The starting design is a helical minibinder of 94 residues, and the prediction finds no definite place for it to sit on its target, a FecR protein domain-containing protein from Pseudomonadota. All structures and binding effects described here are computed; none were measured.

Target sequence: MKSFQSLSRREWLQQALVLSGYSLTAGSALLSPLVHALGKVPKQLSADESIFTLSGKVKVNGQAANSKTIITANDTVETESNSQLIFVVGKDAHILRENSKVIFSGEQDKIESGLQLTKGKLLSVFGKRQQSEKEHKIKTTTATIGIRGTGVYAESFNDHSYVCTCYGQTAIQANNDKTSLEIVSAVHHDSPRYVLADGRSGNFIESAPMKNHTDEELMLIEALVGRNTPFSSLMGYSKPRRTY

Starting design: DETREANLKLLENMLNSADNEDPDLEVLDDMFWVLRQLAERFPELRKEYKKHFEEILAKIIEHLENRDDDDDDEEEKEKFIEAAKEFLEEVKSS

In silico complex, binder last:
Amino acid sequence: MKSFQSLSRREWLQQALVLSGYSLTAGSALLSPLVHALGKVPKQLSADESIFTLSGKVKVNGQAANSKTIITANDTVETESNSQLIFVVGKDAHILRENSKVIFSGEQDKIESGLQLTKGKLLSVFGKRQQSEKEHKIKTTTATIGIRGTGVYAESFNDHSYVCTCYGQTAIQANNDKTSLEIVSAVHHDSPRYVLADGRSGNFIESAPMKNHTDEELMLIEALVGRNTPFSSLMGYSKPRRTY
Amino acid sequence: DETREANLKLLENMLNSADNEDPDLEVLDDMFWVLRQLAERFPELRKEYKKHFEEILAKIIEHLENRDDDDDDEEEKEKFIEAAKEFLEEVKSS
Repeated sequence: MKSFQSLSRREWLQQALVLSGYSLTAGSALLSPLVHALGKVPKQLSADESIFTLSGKVKVNGQAANSKTIITANDTVETESNSQLIFVVGKDAHILRENSKVIFSGEQDKIESGLQLTKGKLLSVFGKRQQSEKEHKIKTTTATIGIRGTGVYAESFNDHSYVCTCYGQTAIQANNDKTSLEIVSAVHHDSPRYVLADGRSGNFIESAPMKNHTDEELMLIEALVGRNTPFSSLMGYSKPRRTY
Repeated sequence: DETREANLKLLENMLNSADNEDPDLEVLDDMFWVLRQLAERFPELRKEYKKHFEEILAKIIEHLENRDDDDDDEEEKEKFIEAAKEFLEEVKSS
């Protein structure tokens, strides 16, 4: 009885989140009303689960994935068109958009860990790394992004990347110009950036508008790893947690 | 160039922030992490502004050593202090 109710409720939440674009009023605004109407965010995934939602066709290490597939910090994940994956790897959680490929490299590299987004779009929340841990990085075609305890949305194209530090700190560096390096400190989507494959020395990083991801998505994937976004605790207060 | 100038201004802002009366642990942690990123990715900046790195690190260490934290935080604080002192020695000797 309890297992059927729990699974049915979980399946209902998963279906509602996948279909969040359909509302009584507007499609793209549905995730916030869905979370609000349910009165809660999803529970943290259990230790033997990686995938919260799988839509369309997804491959893990070249093999077709399903909702029970386990994803580790050394796996390659790829989505086709009309596909999306919401999943957990260790203390991190992700939404991988369609037409995307991410390569995790946690245990093979002794100097650094992280992921490489070779194409497509990824929303990530990362658990805090201590000063003694390996450096953790996101690599795109045009950018290398040092991270710790942050929310990051990234898009990887052949000639540029989009990088939003949703909260926390990142160190953004252009792959084709080491002098183009910017430390970004954000409370709430403050400084999105383009990182170019080409440009004048020292000028490969440009301002960008916030786009293509939502607070509700960040709150969802933080909840899957048992956390809350920093900005949910700051509602009603004006001072940011990090100032420089 | 503009990126280099922006990173230098960040370094100066951090020095001013290190003079604050009672920065919280997360601010100290963020400042230290930023210094390490700058030193790793921009080694000429570390050499050019050696005294700034030394002064900021010394202030971070001073604030950490003067904190009255919970027992659970004490071990992490000691590891942080050790890492900061090691980095300061690297800066002084380079």

Each mutant is made from, and compared with, the best design so far, called the parent.

The first mutant is D30E+R41Y, both in helix 2, where neither old residue has a contact that can be trusted. The pair is computed to be unfavorable and is dropped. The binder's placement stays uncertain, so contacts cannot explain why.

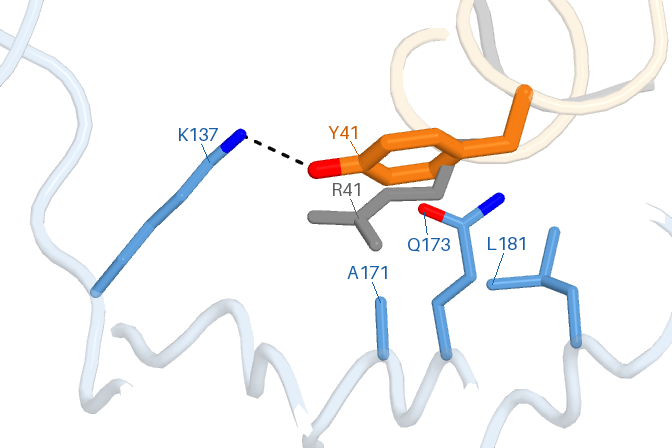
R41Y near target K137, A171, Q173 and L181, with the old binder overlaid on the new pose (old side chain gray, new orange, target blue). Dashes in these pictures mark polar contacts in a single prediction; the discussion ignores those that don't recur across predictions.

K79D+A83S alters two helix 4 residues, again without established partners. Predicted binding is improved, and this becomes the parent. The binder now has a defined position: D79 lies against target Q130 and hydrogen-bonds to S132 and the Q131 and S132 backbone, while binder S83 also bonds to the S132 backbone. Short polar side chains plausibly suit this exposed target loop, though neither change is tested alone.

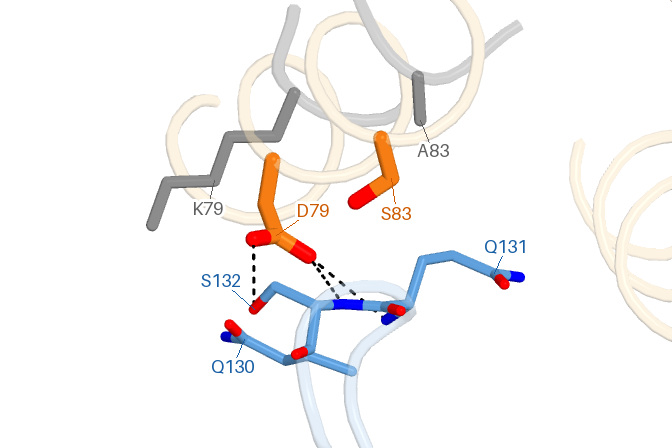
K79D+A83S beside target Q130, Q131 and S132.

N13Y replaces a helix 1 asparagine that rests against target Y244 and hydrogen-bonds to its backbone. The result is a large predicted loss, and the parent stays. The mutant cannot be placed reliably; tyrosine is probably too long to reproduce the small amide's bond.

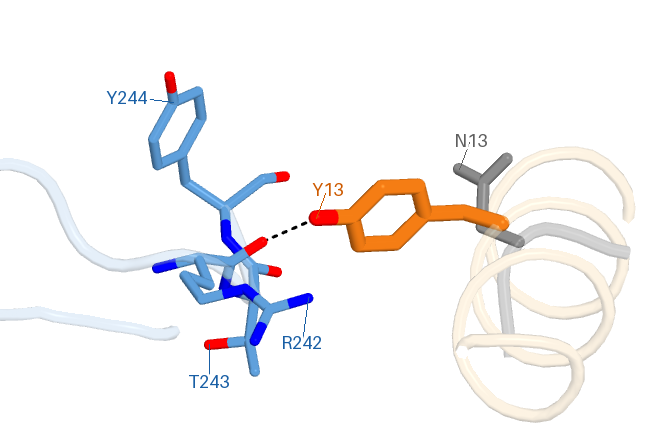
N13Y beside target R242, T243 and Y244.

R41S shortens a helix 2 arginine that touches target A171, Q173 and L181, hydrogen-bonds to Q173 and the T144 backbone, and sits near the like-charged K137. The change is predicted to be damaging and is discarded. No clear binding position remains, suggesting that arginine's reach across these strands outweighs any repulsion.

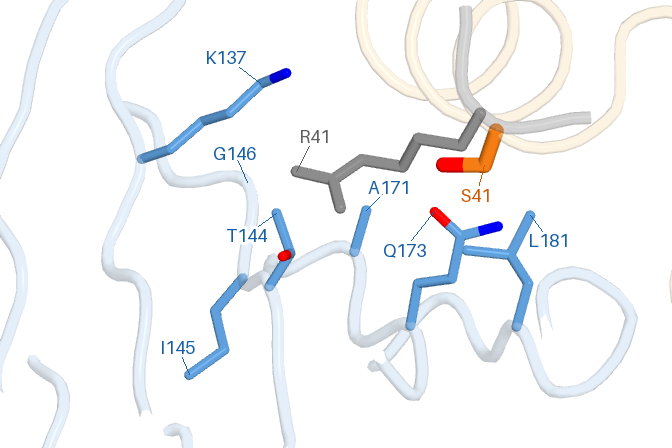
R41S overlaid on the parent's pose, near target K137, T144, A171, Q173 and L181.

In F32R+E40R+F80H, both phenylalanines, from helices 2 and 4, start out against target Q131, while binder E40 lies near the like-charged target E135. The mutant is inferior by the score and is set aside. Its placement is uncertain. Losing aromatic packing may cost more than the charge reversal offers, but the effects cannot be separated.

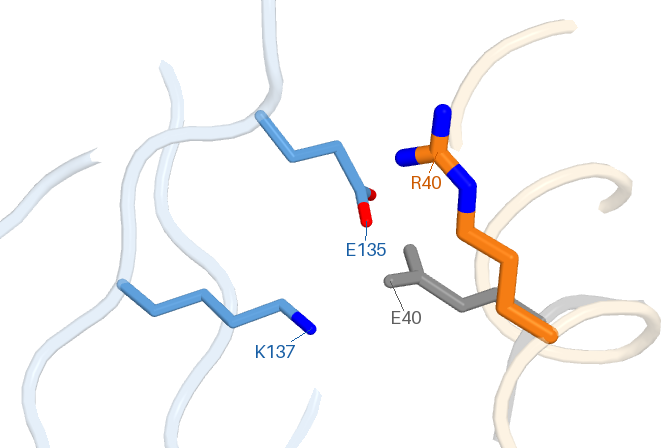
E40R overlaid on the parent's pose, near target E135 and K137.

M14W+E26I+V34H changes a helix 1 methionine touching target Y244 and, in helix 2, a glutamate salt-bridged to target R241 and a valine against target I183. Predicted binding is sharply reduced, so the parent stands. The interface is no longer defined, perhaps because larger rings crowd it while a charge pair disappears.

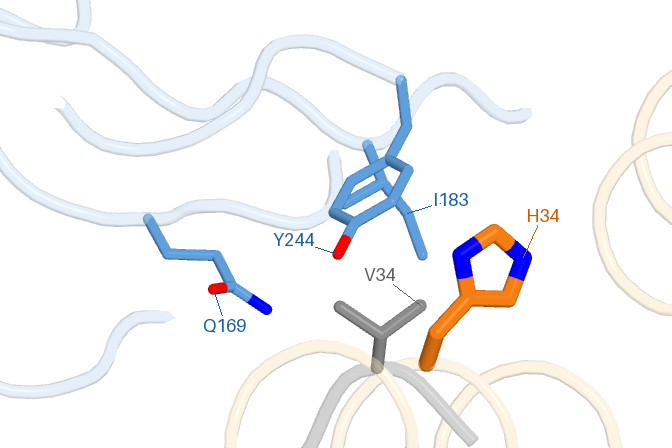
V34H among target Q169, I183 and Y244.

R41I+D79N swaps the arginine lying across the target's strands and the aspartate bonded to its Q131–S132 loop. Together they are computed to be strongly unfavorable, and neither is kept. No dependable pose emerges. Isoleucine lacks arginine's reach and asparagine is a weaker hydrogen-bond acceptor than aspartate, so either could contribute.

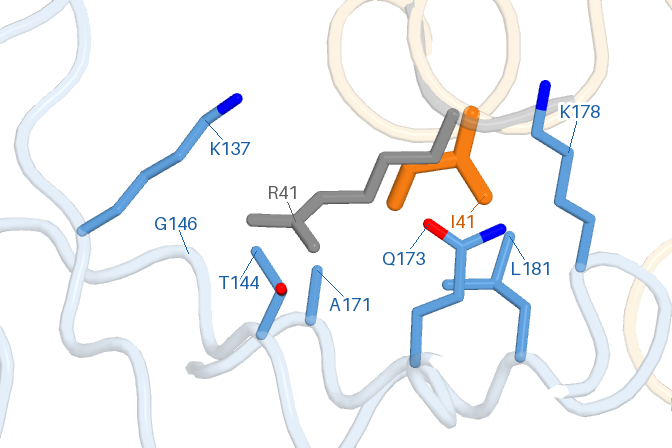
R41I overlaid on the parent's pose, near target T144, A171, Q173 and L181.

T3S removes a methyl group from a helix 1 residue that touches target S180 and bonds to the G202 backbone. This is a predicted gain and is carried forward. Binder S3 bonds instead to the backbone of target T179 and L181, while binder D24 and V27 lose their hold on target R242. The smaller side chain may let the helix settle differently against the target's backbone.

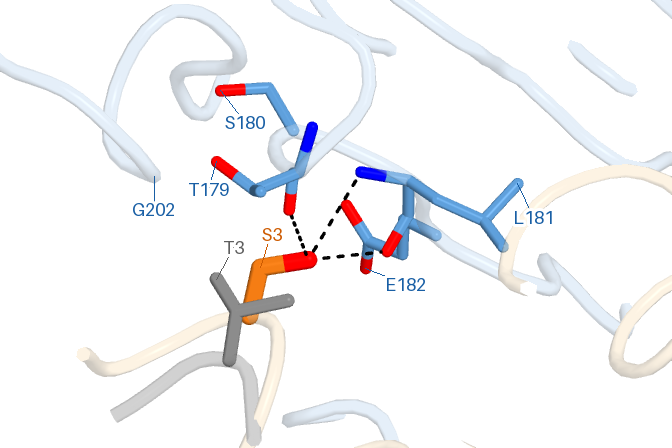
T3S near target T179, S180, L181 and G202, with the old binder overlaid on the new pose.

D24S+D30S+Q37L involves a loop aspartate now without a steady partner and two helix 2 residues: D30 touches target Q169, and Q37 bonds to target E135 and touches A171. The set is predicted to be damaging and is dropped. Binder S30 bonds to target Q169 and L37 meets target E135 and A171, but the pose shifts. Although binder F42 gains target K178, helix 1 loses contacts with target L181 and I183, which may explain the loss.

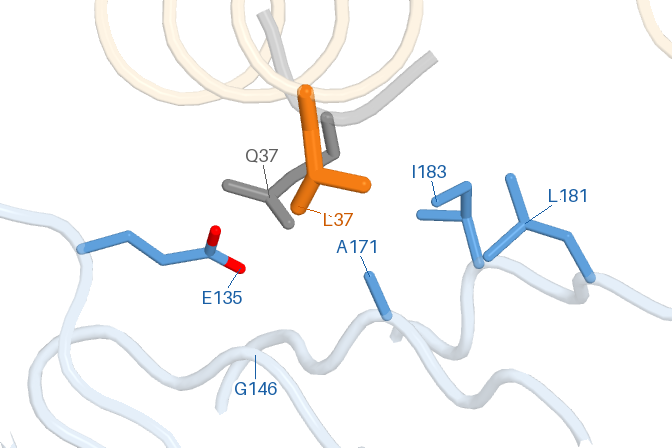
Q37L among target E135, A171, L181 and I183.

N16L changes a helix 1 residue with no lasting target contact. Predicted binding is essentially unchanged, and the parent is retained. Leucine finds no partner either, which is probably why it matters so little.

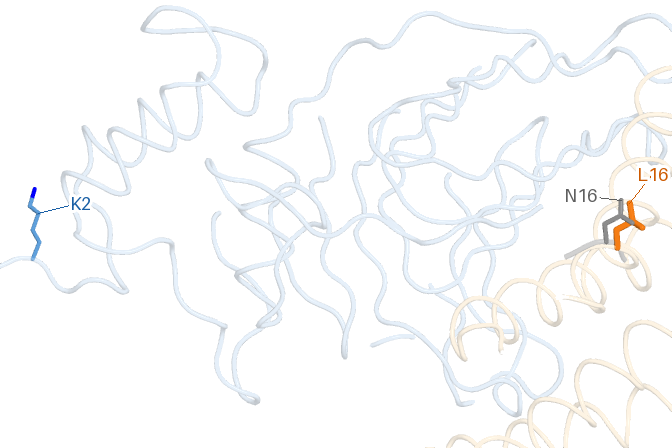
N16L shown with target K2.

F42L replaces a phenylalanine in the loop after helix 2 that leans on target L181. It is predicted to be highly advantageous and joins the parent. Leucine touches both target T179 and L181, and binder S3 trades its bonds to those residues for bonds to the target G202 backbone. A smaller, branched hydrophobe seems to fit better here, with effects reaching helix 1.

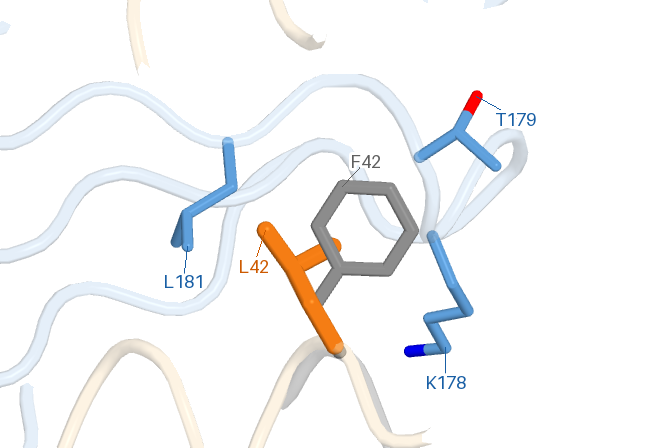
F42L beside target K178, T179 and L181.

W33I+R41N+L42Q alters that leucine, the neighboring arginine, and a helix 2 tryptophan spread over target G146–R148 and Q169–A171. The mutant is far inferior by the score and is discarded. Its position becomes uncertain, plausibly because a broad ring, a long side chain and a hydrophobic contact all go at once.

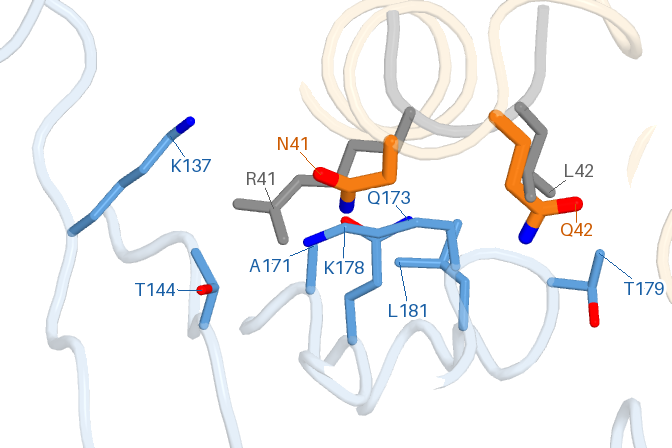
R41N+L42Q overlaid on the parent's pose, near target T144, Q173, T179 and L181.

F80N+S83T changes helix 4, where F80 rests on target Q131 and S83 now only grazes target Q131 and S132. The pair is predicted to be tolerated, with no real gain, and is not adopted. N80 scarcely reaches target Q131, while T83 sits against it. Binder D30 gains a salt bridge to target R148 and binder D79 loses a bond to target S132, so the effects may cancel.

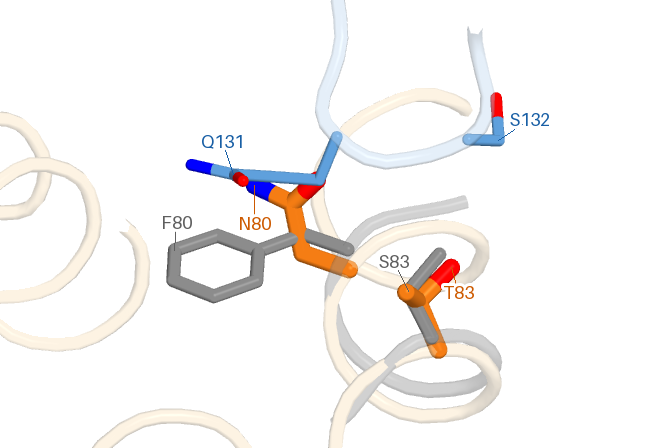
F80N+S83T beside target Q131 and S132.

D24W+E26A+M31F replaces the unengaged loop aspartate, the glutamate now paired with target K239, and a helix 2 methionine against target Y244. Predicted binding is reduced, and the parent stays. W24 only brushes target Q5, and A26 and F31 hold no steady contact. The lost salt bridge and packing are the likely cost.

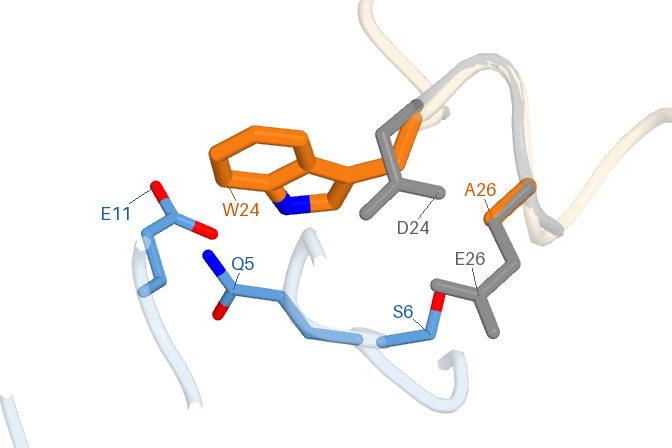
D24W+E26A with target Q5, S6 and E11, the old binder overlaid on the new pose.

D30E+V34S+Q37M runs along helix 2, where D30 touches target Q169 and R242, V34 touches target I183, and Q37 engages target E135 and A171. The combination is computed to be favorable and is kept. S34 and the E30 backbone hydrogen-bond to target Q169, while M37 spans target E135, A171 and I183. Elsewhere, bonds form to target N203 and Y244, and binder R41 loses its bond to target T144. Flexible methionine may take over valine's packing as serine adds a polar contact, but no single change can be credited.

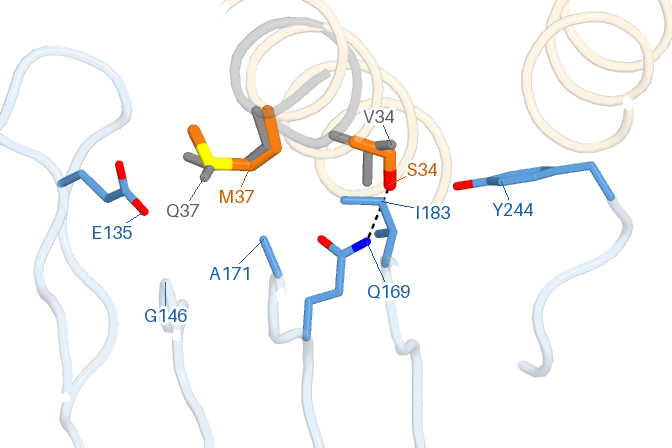
V34S+Q37M among target E135, Q169, A171 and I183.

That mutant is the best design overall, far superior to the start in predicted binding and with a confidently modelled interface. It carries T3S+D30E+V34S+Q37M+F42L+K79D+A83S.

Final design: DESREANLKLLENMLNSADNEDPDLEVLDEMFWSLRMLAERLPELRKEYKKHFEEILAKIIEHLENRDDDDDDEEEKEDFIESAKEFLEEVKSS

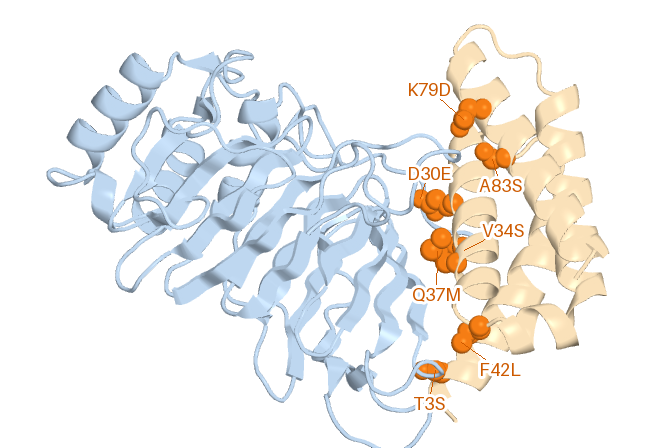
The final complex, with the target pale blue, the binder pale orange, and side chains that differ from the start as orange spheres.

The predictions favor a binder that lays helix 2 across the target's strands, with a broad aromatic at 33, hydrogen-bonding partners for target Q169 at 30 and 34, a flexible hydrophobe at 37 and arginine at 41, followed by leucine at 42. Acidic binder residues 26 and 29 meet the target's basic K239, K128 and R148. On one flank, short polar side chains at 79 and 83 suit the backbone of the target's Q131–S132 loop. On the other, serine at 3 meets target G202, and binder N13, M14 and M31 gather around target Y244.

The predictions argue against a bulky ring at 13 or a short side chain at 41. Less certainly, since these changes came in groups, they also disfavor removing the acid at 26 or the tryptophan at 33, putting rings at 14, 31 or 34, and making 42 polar.